Changing a nanobody at the helical face of a TPR domain

The surface this nanobody covers is a set of helices on a TPR_REGION domain-containing protein from Strongyloidea, where leucine and methionine side chains lie among arginines and lysines. All structures and outcomes here are computed predictions, and none has been tested in the laboratory.

The target, possibly one domain of a larger protein: MVTKLTSAESLKDAGNDAMKREQWKEANDCYTDALHLTSDDDKTLRATLYRNRSLSRLKQGDFEGAESDCTKGMR

The starting nanobody: QVQLQESGGGLVQAGGSLRLSCAASGNIDSIDLMGWYRQAPGKERELVAGILSDGITFYADSVKGRFTISRDNAKNTVYLQMNSLKPEDTAVYYCAVMKFLGYDDSGESDYWGQGTQVTVSS

Folding the sequences together gives this model.
């Protein structure tokens, strides 16, 4: 049996799909898990994940968490 | 590419009002957030207010009840109505936009204006 590897990119895609389905908590969890799989060298991917998580947090009313993520996602 | 043009800043006495405008142009089809940050000399840039494409607005605690953000979708312009201004509101105000799930041709997802100075005198 071949096990499909889970990657930060695949979790980002899963989070984006959850956002399209308006599943804000699921998206937040996906982006958080994706961030844990990244390294400091993945600067562009990390910025993307923070930016997308900020949106999911805004939708959930977590404005402080969203502000922090927005800042980390801005260039 | 997205281009942002701020306007409406200036010098005003405490208790006065100003209205900032920020017009977005270029590849604007997937902008999710438009908003304002501000930065006083020697301080970190801080969020002031934002508006999502679905109409949700949010404000920093320091400006709630005094500032109102709004958007004219036909003009792709966001406005910040600033009332009851205080000297501590003095800062350069930056318009910002973000594309959360999309990019333009250059791969960019966030854009800043050049800033407009707001100075509130006592």
């Amino acid at each position: 049996m071949v096990t499909k590897l889970t990657s930060a990119e695949s979790l980002k895609d899963a989070g984006n799909d959850a956002m399209k389905r308006e599943q804000w908590k699921e998206a937040n969890d996906c982006y958080t898990d994706a961030l844990h799989l990244t390294s400091d060298d993945d600067k562009t991917l990390r910025a993307t994940l923070y930016r997308n998580r900020s949106l999911s947090r805004l939708k959930q009313g977590d404005f402080e968490g969203a502000e922090s993520d927005c800042t980390k996602g801005m260039r | 590419q997205v281009q942002l043009q701020e306007s409406g800043g200036g010098l005003v006495q405490a208790g006065g009002s100003l209205r900032l405008s920020c017009a977005a142009s270029g590849n604007i089809d997937s902008i999710d957030l438009m908003g304002w940050y501000r930065q006083a000399p020697g301080k970190e840039r801080e969020l002031v207010a934002g508006i999502l494409s679905d109409g949700i607005t949010f404000y920093a605690d320091s400006v709630k009840g005094r500032f109102t953000i709004s958007r004219d979708n036909a003009k792709n312009t966001v406005y910040l109505q600033m009332n009851s201004l205080k000297p501590e509101d003095t800062a350069v105000y930056y318009c910002a936009v973000m594309k959360f799930l999309g990019y333009d041709d250059s791969g960019e997802s966030d854009y800043w204006g050049q800033g407009t100075q707001v100075t509130v005198s006592s």

Numbering runs sequentially along each chain, without an antibody scheme. At the start, binder CDR2 lies over target L55, L58, K59 and F63, while CDR3 stretches from target N16 and M19 past R51 to M74. Each step makes changes in the best design so far, called the template, and is compared with it.

The first step, F58->L + M98->Q + L101->P, comes out ahead in the prediction. In CDR2, the new leucine keeps the phenylalanine's contacts with target L58 and F63 and adds A66 and E67. In CDR3, Q98 gives up methionine's packing against target C70 and M74, but stays against R51 and hydrogen bonds to its backbone. Binder P101 keeps target M19 and N52 and exchanges N16 for L55. The whole pose shifts, and this step alone cannot divide the credit. All three changes enter the template.

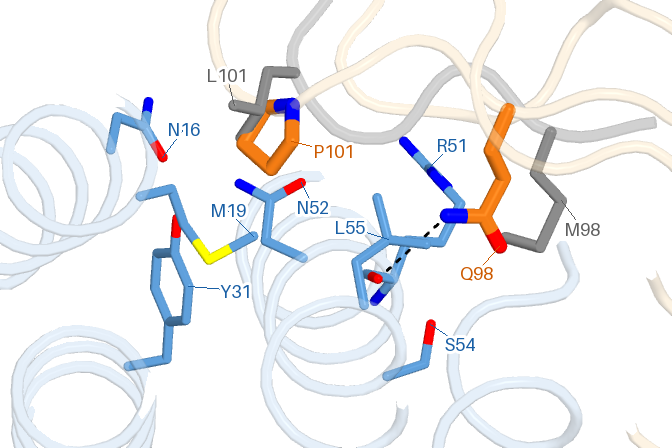
L101->P and M98->Q near target M19, R51, N52 and L55, with old side chains in gray, new ones in orange and target residues in blue. The close-ups each come from a single predicted structure, whose polar contacts are dashed; the text counts only contacts that most of the models share.

I56->L + G102->Y + E108->R falls far behind in the prediction. In the template, I56 of CDR2 rests against target K59 and F63, while G102 and E108 of CDR3 only graze target N16 and R51, respectively. The variant cannot be placed reliably, so its contacts offer no explanation, though an arginine near target R51 could be repelled.

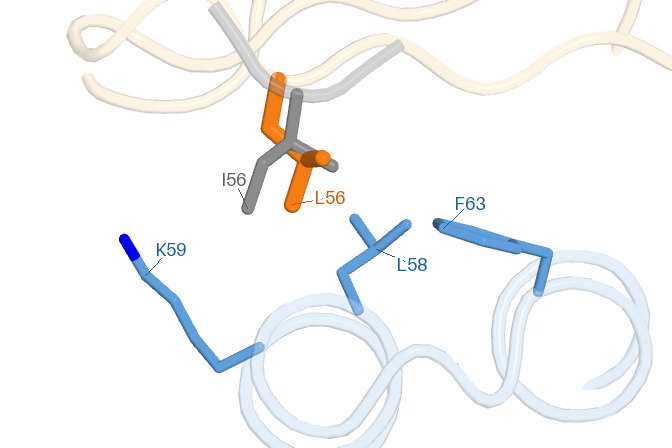
I56->L beside target L58, K59 and F63.

L33->I + L58->N + G102->S is expected to reduce affinity greatly. Binder L33, in CDR1, normally touches target L55, and binder L58 covers the patch formed by target L58, F63, A66 and E67. No dependable pose emerges. A polar asparagine plausibly suits that mostly nonpolar patch poorly, but the other changes may share the blame.

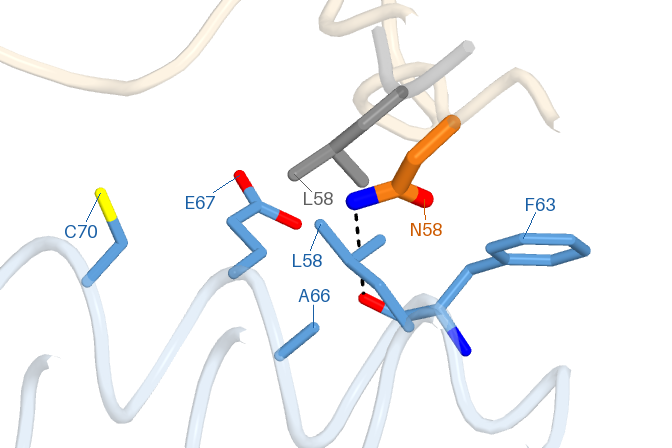
Binder L58->N among target L58, F63, A66 and E67.

L52->T + S53->G + S109->Y is inferior by the score. In CDR2, L52 lies against target L58 and K59, whereas the shorter threonine only brushes L55 and L58. Binder position 53 makes no lasting contact either way, and Y109 in CDR3 reaches target T48 where serine skimmed R51. Binder D32 replaces L33 against target L55 and forms a salt bridge with K59. These exchanges point to no single cause.

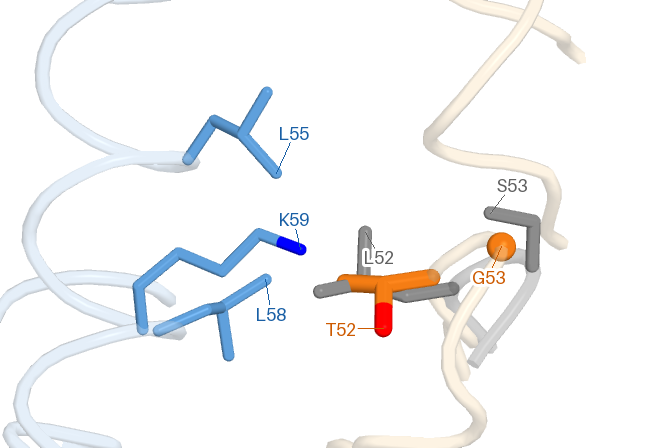
L52->T and S53->G near target L55, L58 and K59.

Q98->F, made alone, comes out far behind in the prediction. Both side chains lie against target R51, but phenylalanine cannot make glutamine's hydrogen bond to the R51 backbone. This suggests that the site rewards a well-placed polar group more than added hydrophobic bulk.

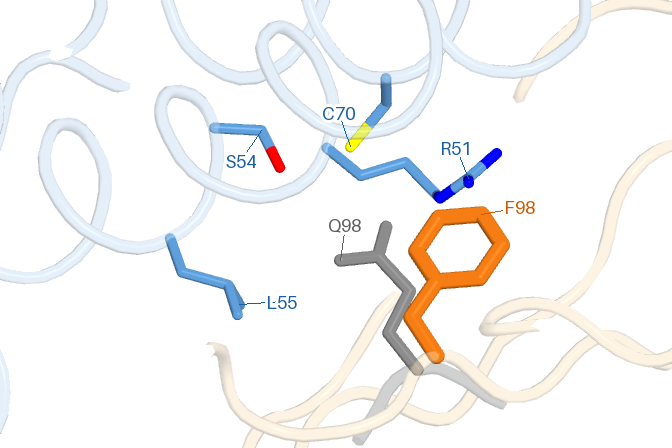
Q98->F beside target R51, S54, L55 and C70.

With I56->S + Q98->Y + F100->L, predicted affinity drops sharply. The changes alter binder residues that hold separate parts of the target: I56 on K59 and F63, Q98 on R51, and F100 on M19 and K20. The variant's position is too uncertain to read. An aromatic ring at binder position 98 is again a suspect, though it is not isolated here.

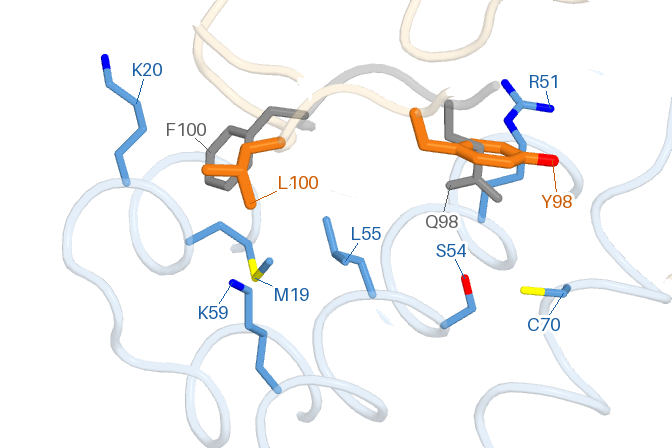
Q98->Y and F100->L with target M19, K20, R51 and L55.

L58->F, a return to the starting residue, is far inferior by the score. The ring still meets target L58 and F63 but misses A66 and E67, and binder F100 loses target K20. Since both residues are hydrophobic, shape probably matters: a branched leucine seems to fit this patch better than a flat ring.

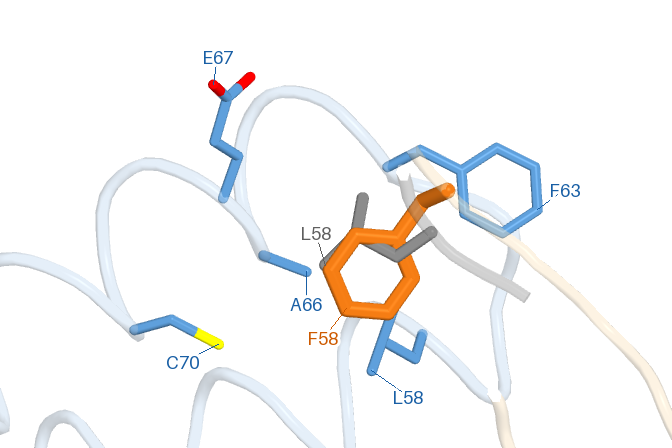
Binder L58->F against target L58, F63, A66 and E67.

L33->D is expected to reduce affinity by a wide margin. The CDR1 leucine rests on target L55, and with aspartate in its place the nanobody has no reliable pose. Burying a charge against a leucine means stripping away its water without supplying a partner, a likely reason for the loss.

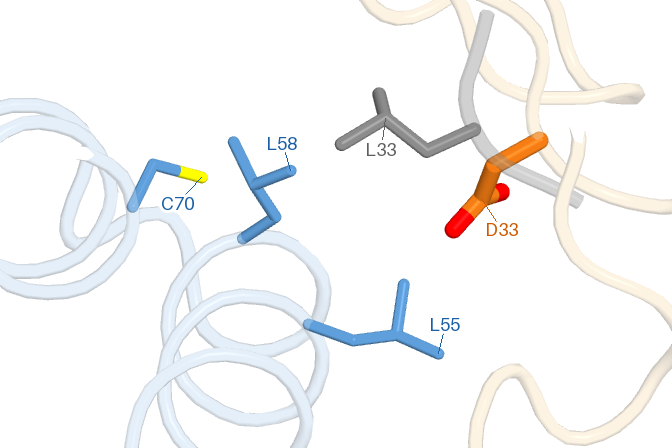
L33->D near target L55, L58 and C70.

Another reversion, P101->L, comes out behind in the prediction. Proline nestles against target M19, N52 and L55, while leucine only skims N16, R51 and N52. Binder Q98 also loses its hydrogen bond to target R51, and F100 its contact with K20, although framework Y37 gains a hydrogen bond to the backbone of target C70. Proline restricts the backbone, so it may hold CDR3 in a shape that serves its neighbours too.

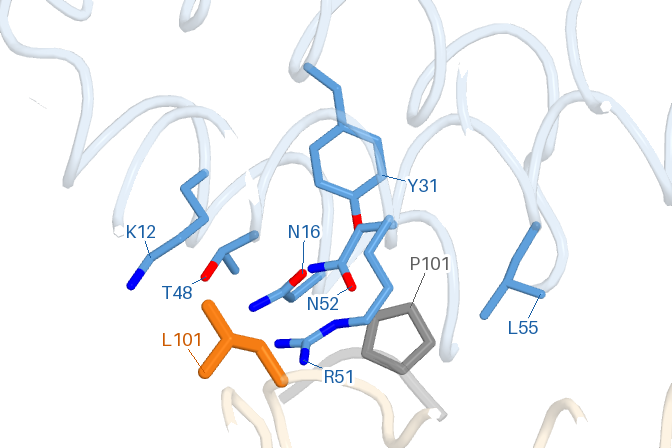
P101->L with target N16, R51, N52 and L55.

I56->N is inferior to the template by the score. Isoleucine covers target K59 and F63, but asparagine finds no stable contact. Binder L58 slips off target E67, and binder D61 approaches the like charge of target E64. New contacts from binder D32 to target K59 and from binder L33 to target L58 do not make up the difference. Position 56 appears to need nonpolar surface.

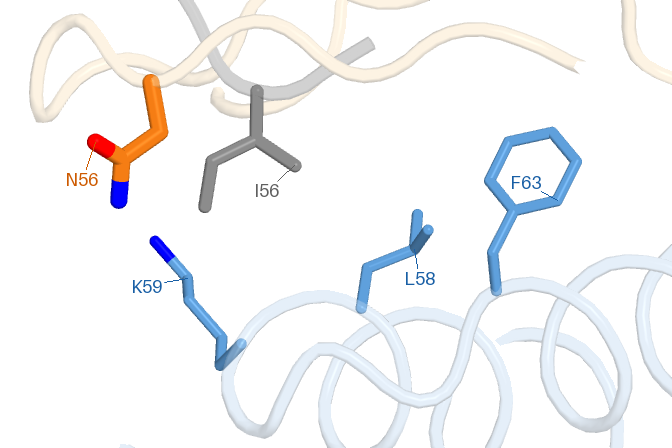
I56->N next to target L58, K59 and F63.

L58->F + P101->L + S106->G lands far behind in the prediction, with no trustworthy pose. Binder S106, in CDR3, has no lasting contact in the template. Each of the two reversions is already unfavorable alone, so they probably suffice to explain this outcome.

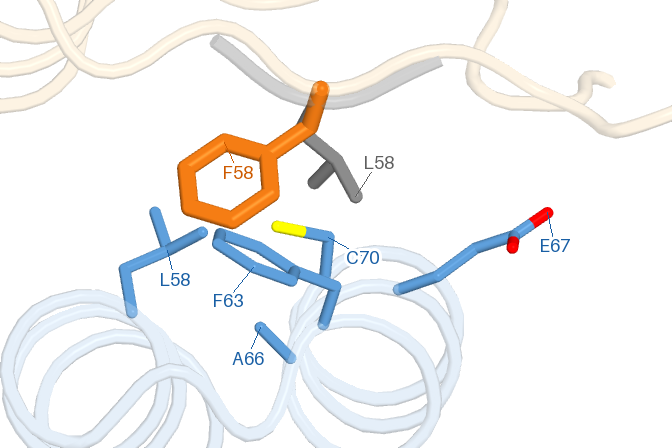
Binder L58->F near target L58, F63, A66 and E67, with the variant laid onto the template's pose.

D54->F is expected to reduce affinity severely. This CDR2 aspartate forms a salt bridge with target K59. Phenylalanine removes the charge and adds a bulky ring, and the model can no longer place the nanobody with confidence. The charge pair may be an important anchor.

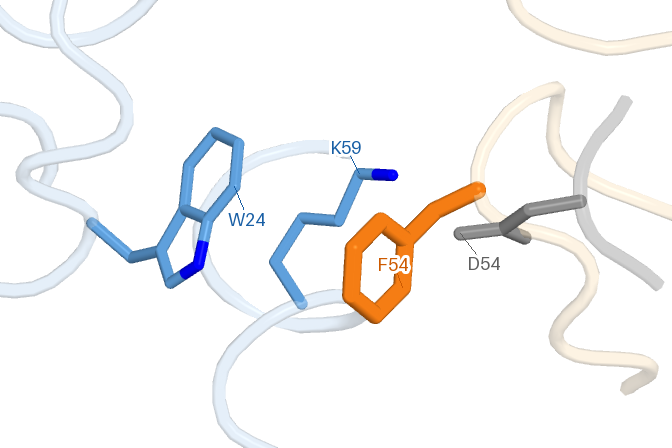
D54->F near target W24 and K59, with the variant overlaid on the template's pose.

L52->D + L58->Q + S106->T comes out behind in the prediction. Binder D52 stays against target L58 and, like binder D32, forms a salt bridge with K59. Binder Q58, however, retains only target L58, letting go of F63, A66 and E67. Binder F100 replaces L33 on target L55, and position 106 still has no steady partner. The added salt bridges seem unable to repay the lost packing.

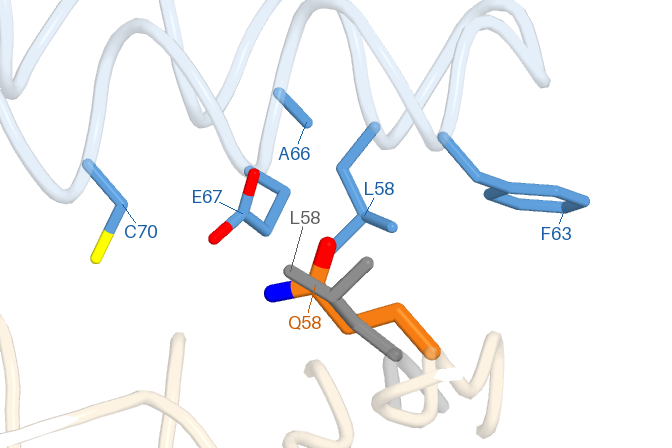
Binder L58->Q facing target L58, F63, A66 and E67.

F100->Y comes out about level with the template. Phenylalanine lies against target M19 and K20, while tyrosine keeps M19, hydrogen bonds to its backbone and gives up K20. The trade looks even, and the template keeps F100.

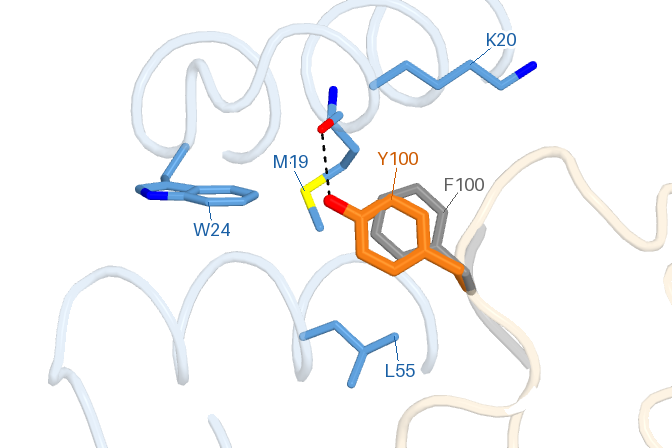
F100->Y beside target M19, K20, W24 and L55.

D110->L is expected to enhance affinity. In the template, this aspartate near the end of CDR3 has no stable contact, whereas leucine settles against target R51. An arginine carries a stretch of nonpolar carbons below its charged tip, which may be why a hydrophobic neighbour suits it. L110 joins the template.

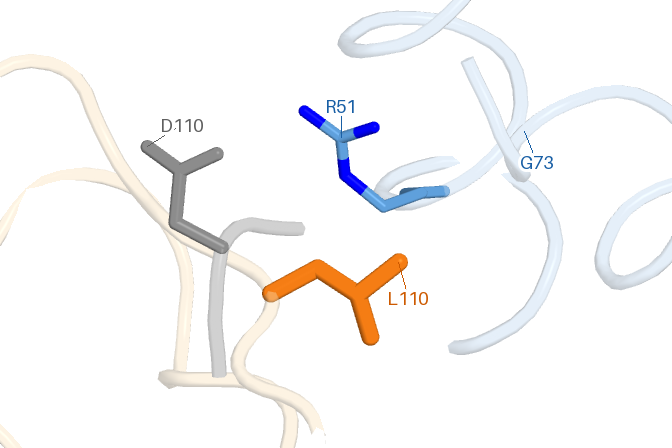
D110->L near target R51 and G73, with the old binder laid onto the new pose.

L58->M + Q98->Y + G102->Q is far inferior by the score. Binder M58 touches target L58, A66 and C70 but loses F63 and E67. Y98 keeps target R51 and L55, reaches M74 and hydrogen bonds to N52, yet lacks the bond to the R51 backbone. Q102 preserves glycine's backbone hydrogen bond to target K20. Elsewhere, binder E44 pairs with target R75, while binder R45, F100 and P101 lose target M74, K20 and N52, respectively. The new contacts apparently count for less than those they displace, though no one change can be blamed.

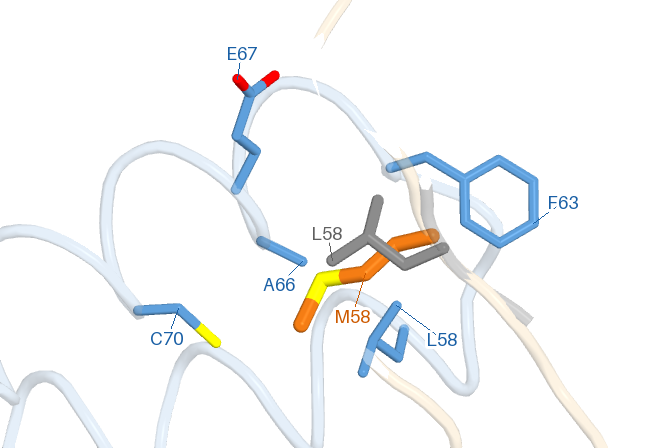
Binder L58->M among target L58, F63, A66, E67 and C70.

L52->T, this time alone, is superior by the score. Threonine again only brushes target L55 and L58, where leucine pressed on L58 and K59. Binder D32 and F100 now meet target L55, and binder L33 moves from there to target L58. Binder Q98 loses target L55, and G102 its hydrogen bond to K20. The smaller side chain may let its neighbours settle, but the contacts give no clear explanation. The earlier loss with T52 could reflect its companion changes or the different template. T52 is carried forward.

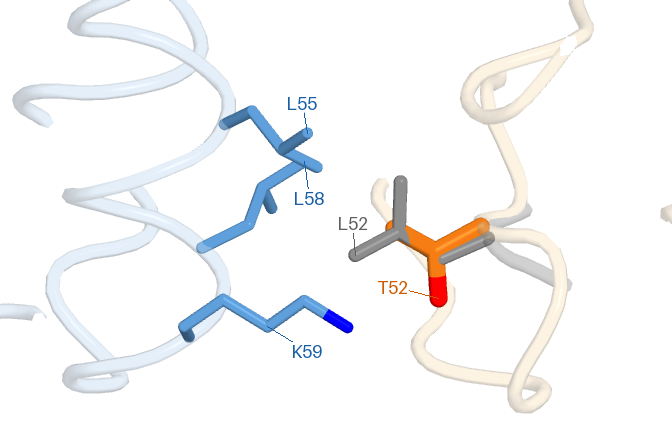
L52->T beside target L55, L58 and K59.

P101->L, repeated on this template, falls far behind in the prediction. Proline's contacts with target M19, N52 and L55 vanish, leaving leucine with a glancing touch on N16. The preference for proline thus holds in two backgrounds, and more strongly in this one.

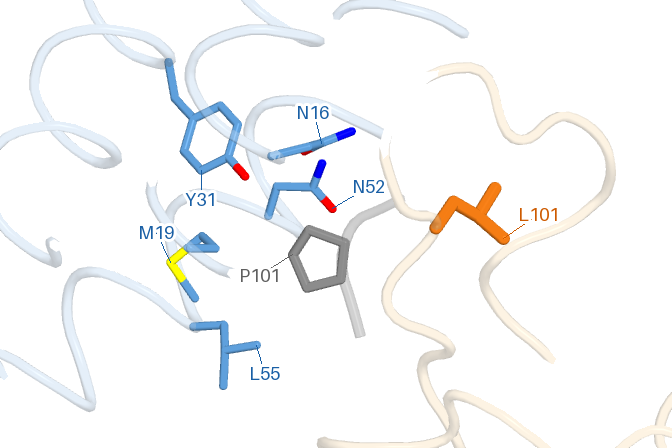
P101->L near target N16, M19, N52 and L55.

D54->Q + S109->R + L110->F is expected to reduce affinity greatly. Binder Q54 makes a hydrogen bond to target K59 in place of the salt bridge. R109 loses serine's hydrogen bond to target R51 and finds no steady contact, perhaps because the two arginines repel. F110 lies against target R51 and M74, as L110 does in the template. Binder D32 gains a salt bridge to target K59, but binder I56, F100 and P101 lose target K59, K20 and L55, respectively. The effects cannot be separated, and the template stands.

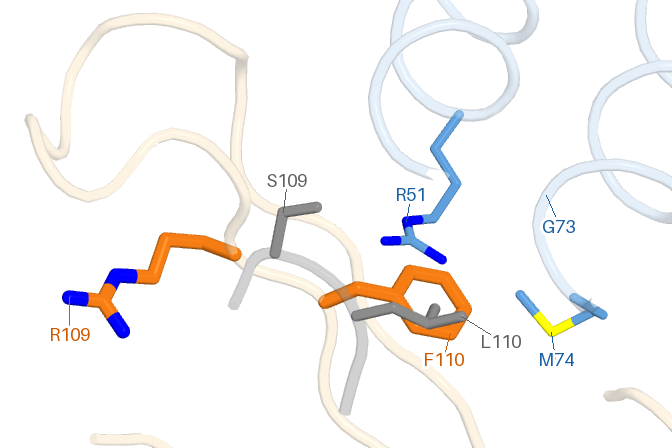
L110->F and S109->R with target R51, G73 and M74.

The best design overall carries L52->T + F58->L + M98->Q + L101->P + D110->L. It comes out far ahead of the starting nanobody in the prediction, and its interface is modelled with confidence.

Its sequence: QVQLQESGGGLVQAGGSLRLSCAASGNIDSIDLMGWYRQAPGKERELVAGITSDGITLYADSVKGRFTISRDNAKNTVYLQMNSLKPEDTAVYYCAVQKFPGYDDSGESLYWGQGTQVTVSS

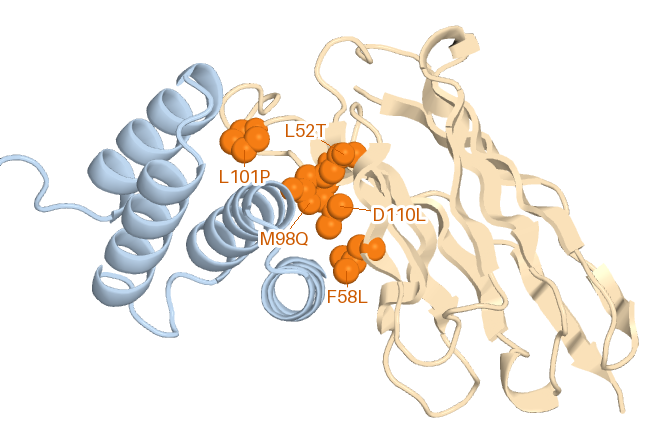
The whole final complex, with the target in pale blue, the binder in pale orange and the side chains that differ from the start as orange spheres.

Against this target, the predictions favor branched hydrophobic side chains in CDR2: leucine at binder position 58 for the patch of target L58, F63, A66 and E67, and isoleucine at 56 beside it. They also favor an aspartate at binder 54 to pair with target K59, and a leucine at binder 33 near target L55 and L58. A small threonine at binder 52 helps, at least when L110 is present.

In CDR3, they favor glutamine at 98 to hydrogen bond with the backbone of target R51, and proline at 101 to fit against target M19, N52 and L55. Either phenylalanine or tyrosine serves at binder 100, over target M19. Leucine at binder 110 covers target R51 and M74, next to binder S109, which hydrogen bonds to R51. The framework completes the interface, with Y37, R45 and W112 around target M74 and L47 on target E67 and C70.

The predictions disfavor phenylalanine at binder 54, 58 or 98, aspartate at 33, asparagine at 56 and leucine at 101. Polar residues at binder 58 and large ones at 109 also fare poorly, though only tested alongside other changes. Extra bulk or an extra salt bridge is no guarantee of a better prediction when it comes at the cost of close packing or the hydrogen bond to the backbone of target R51.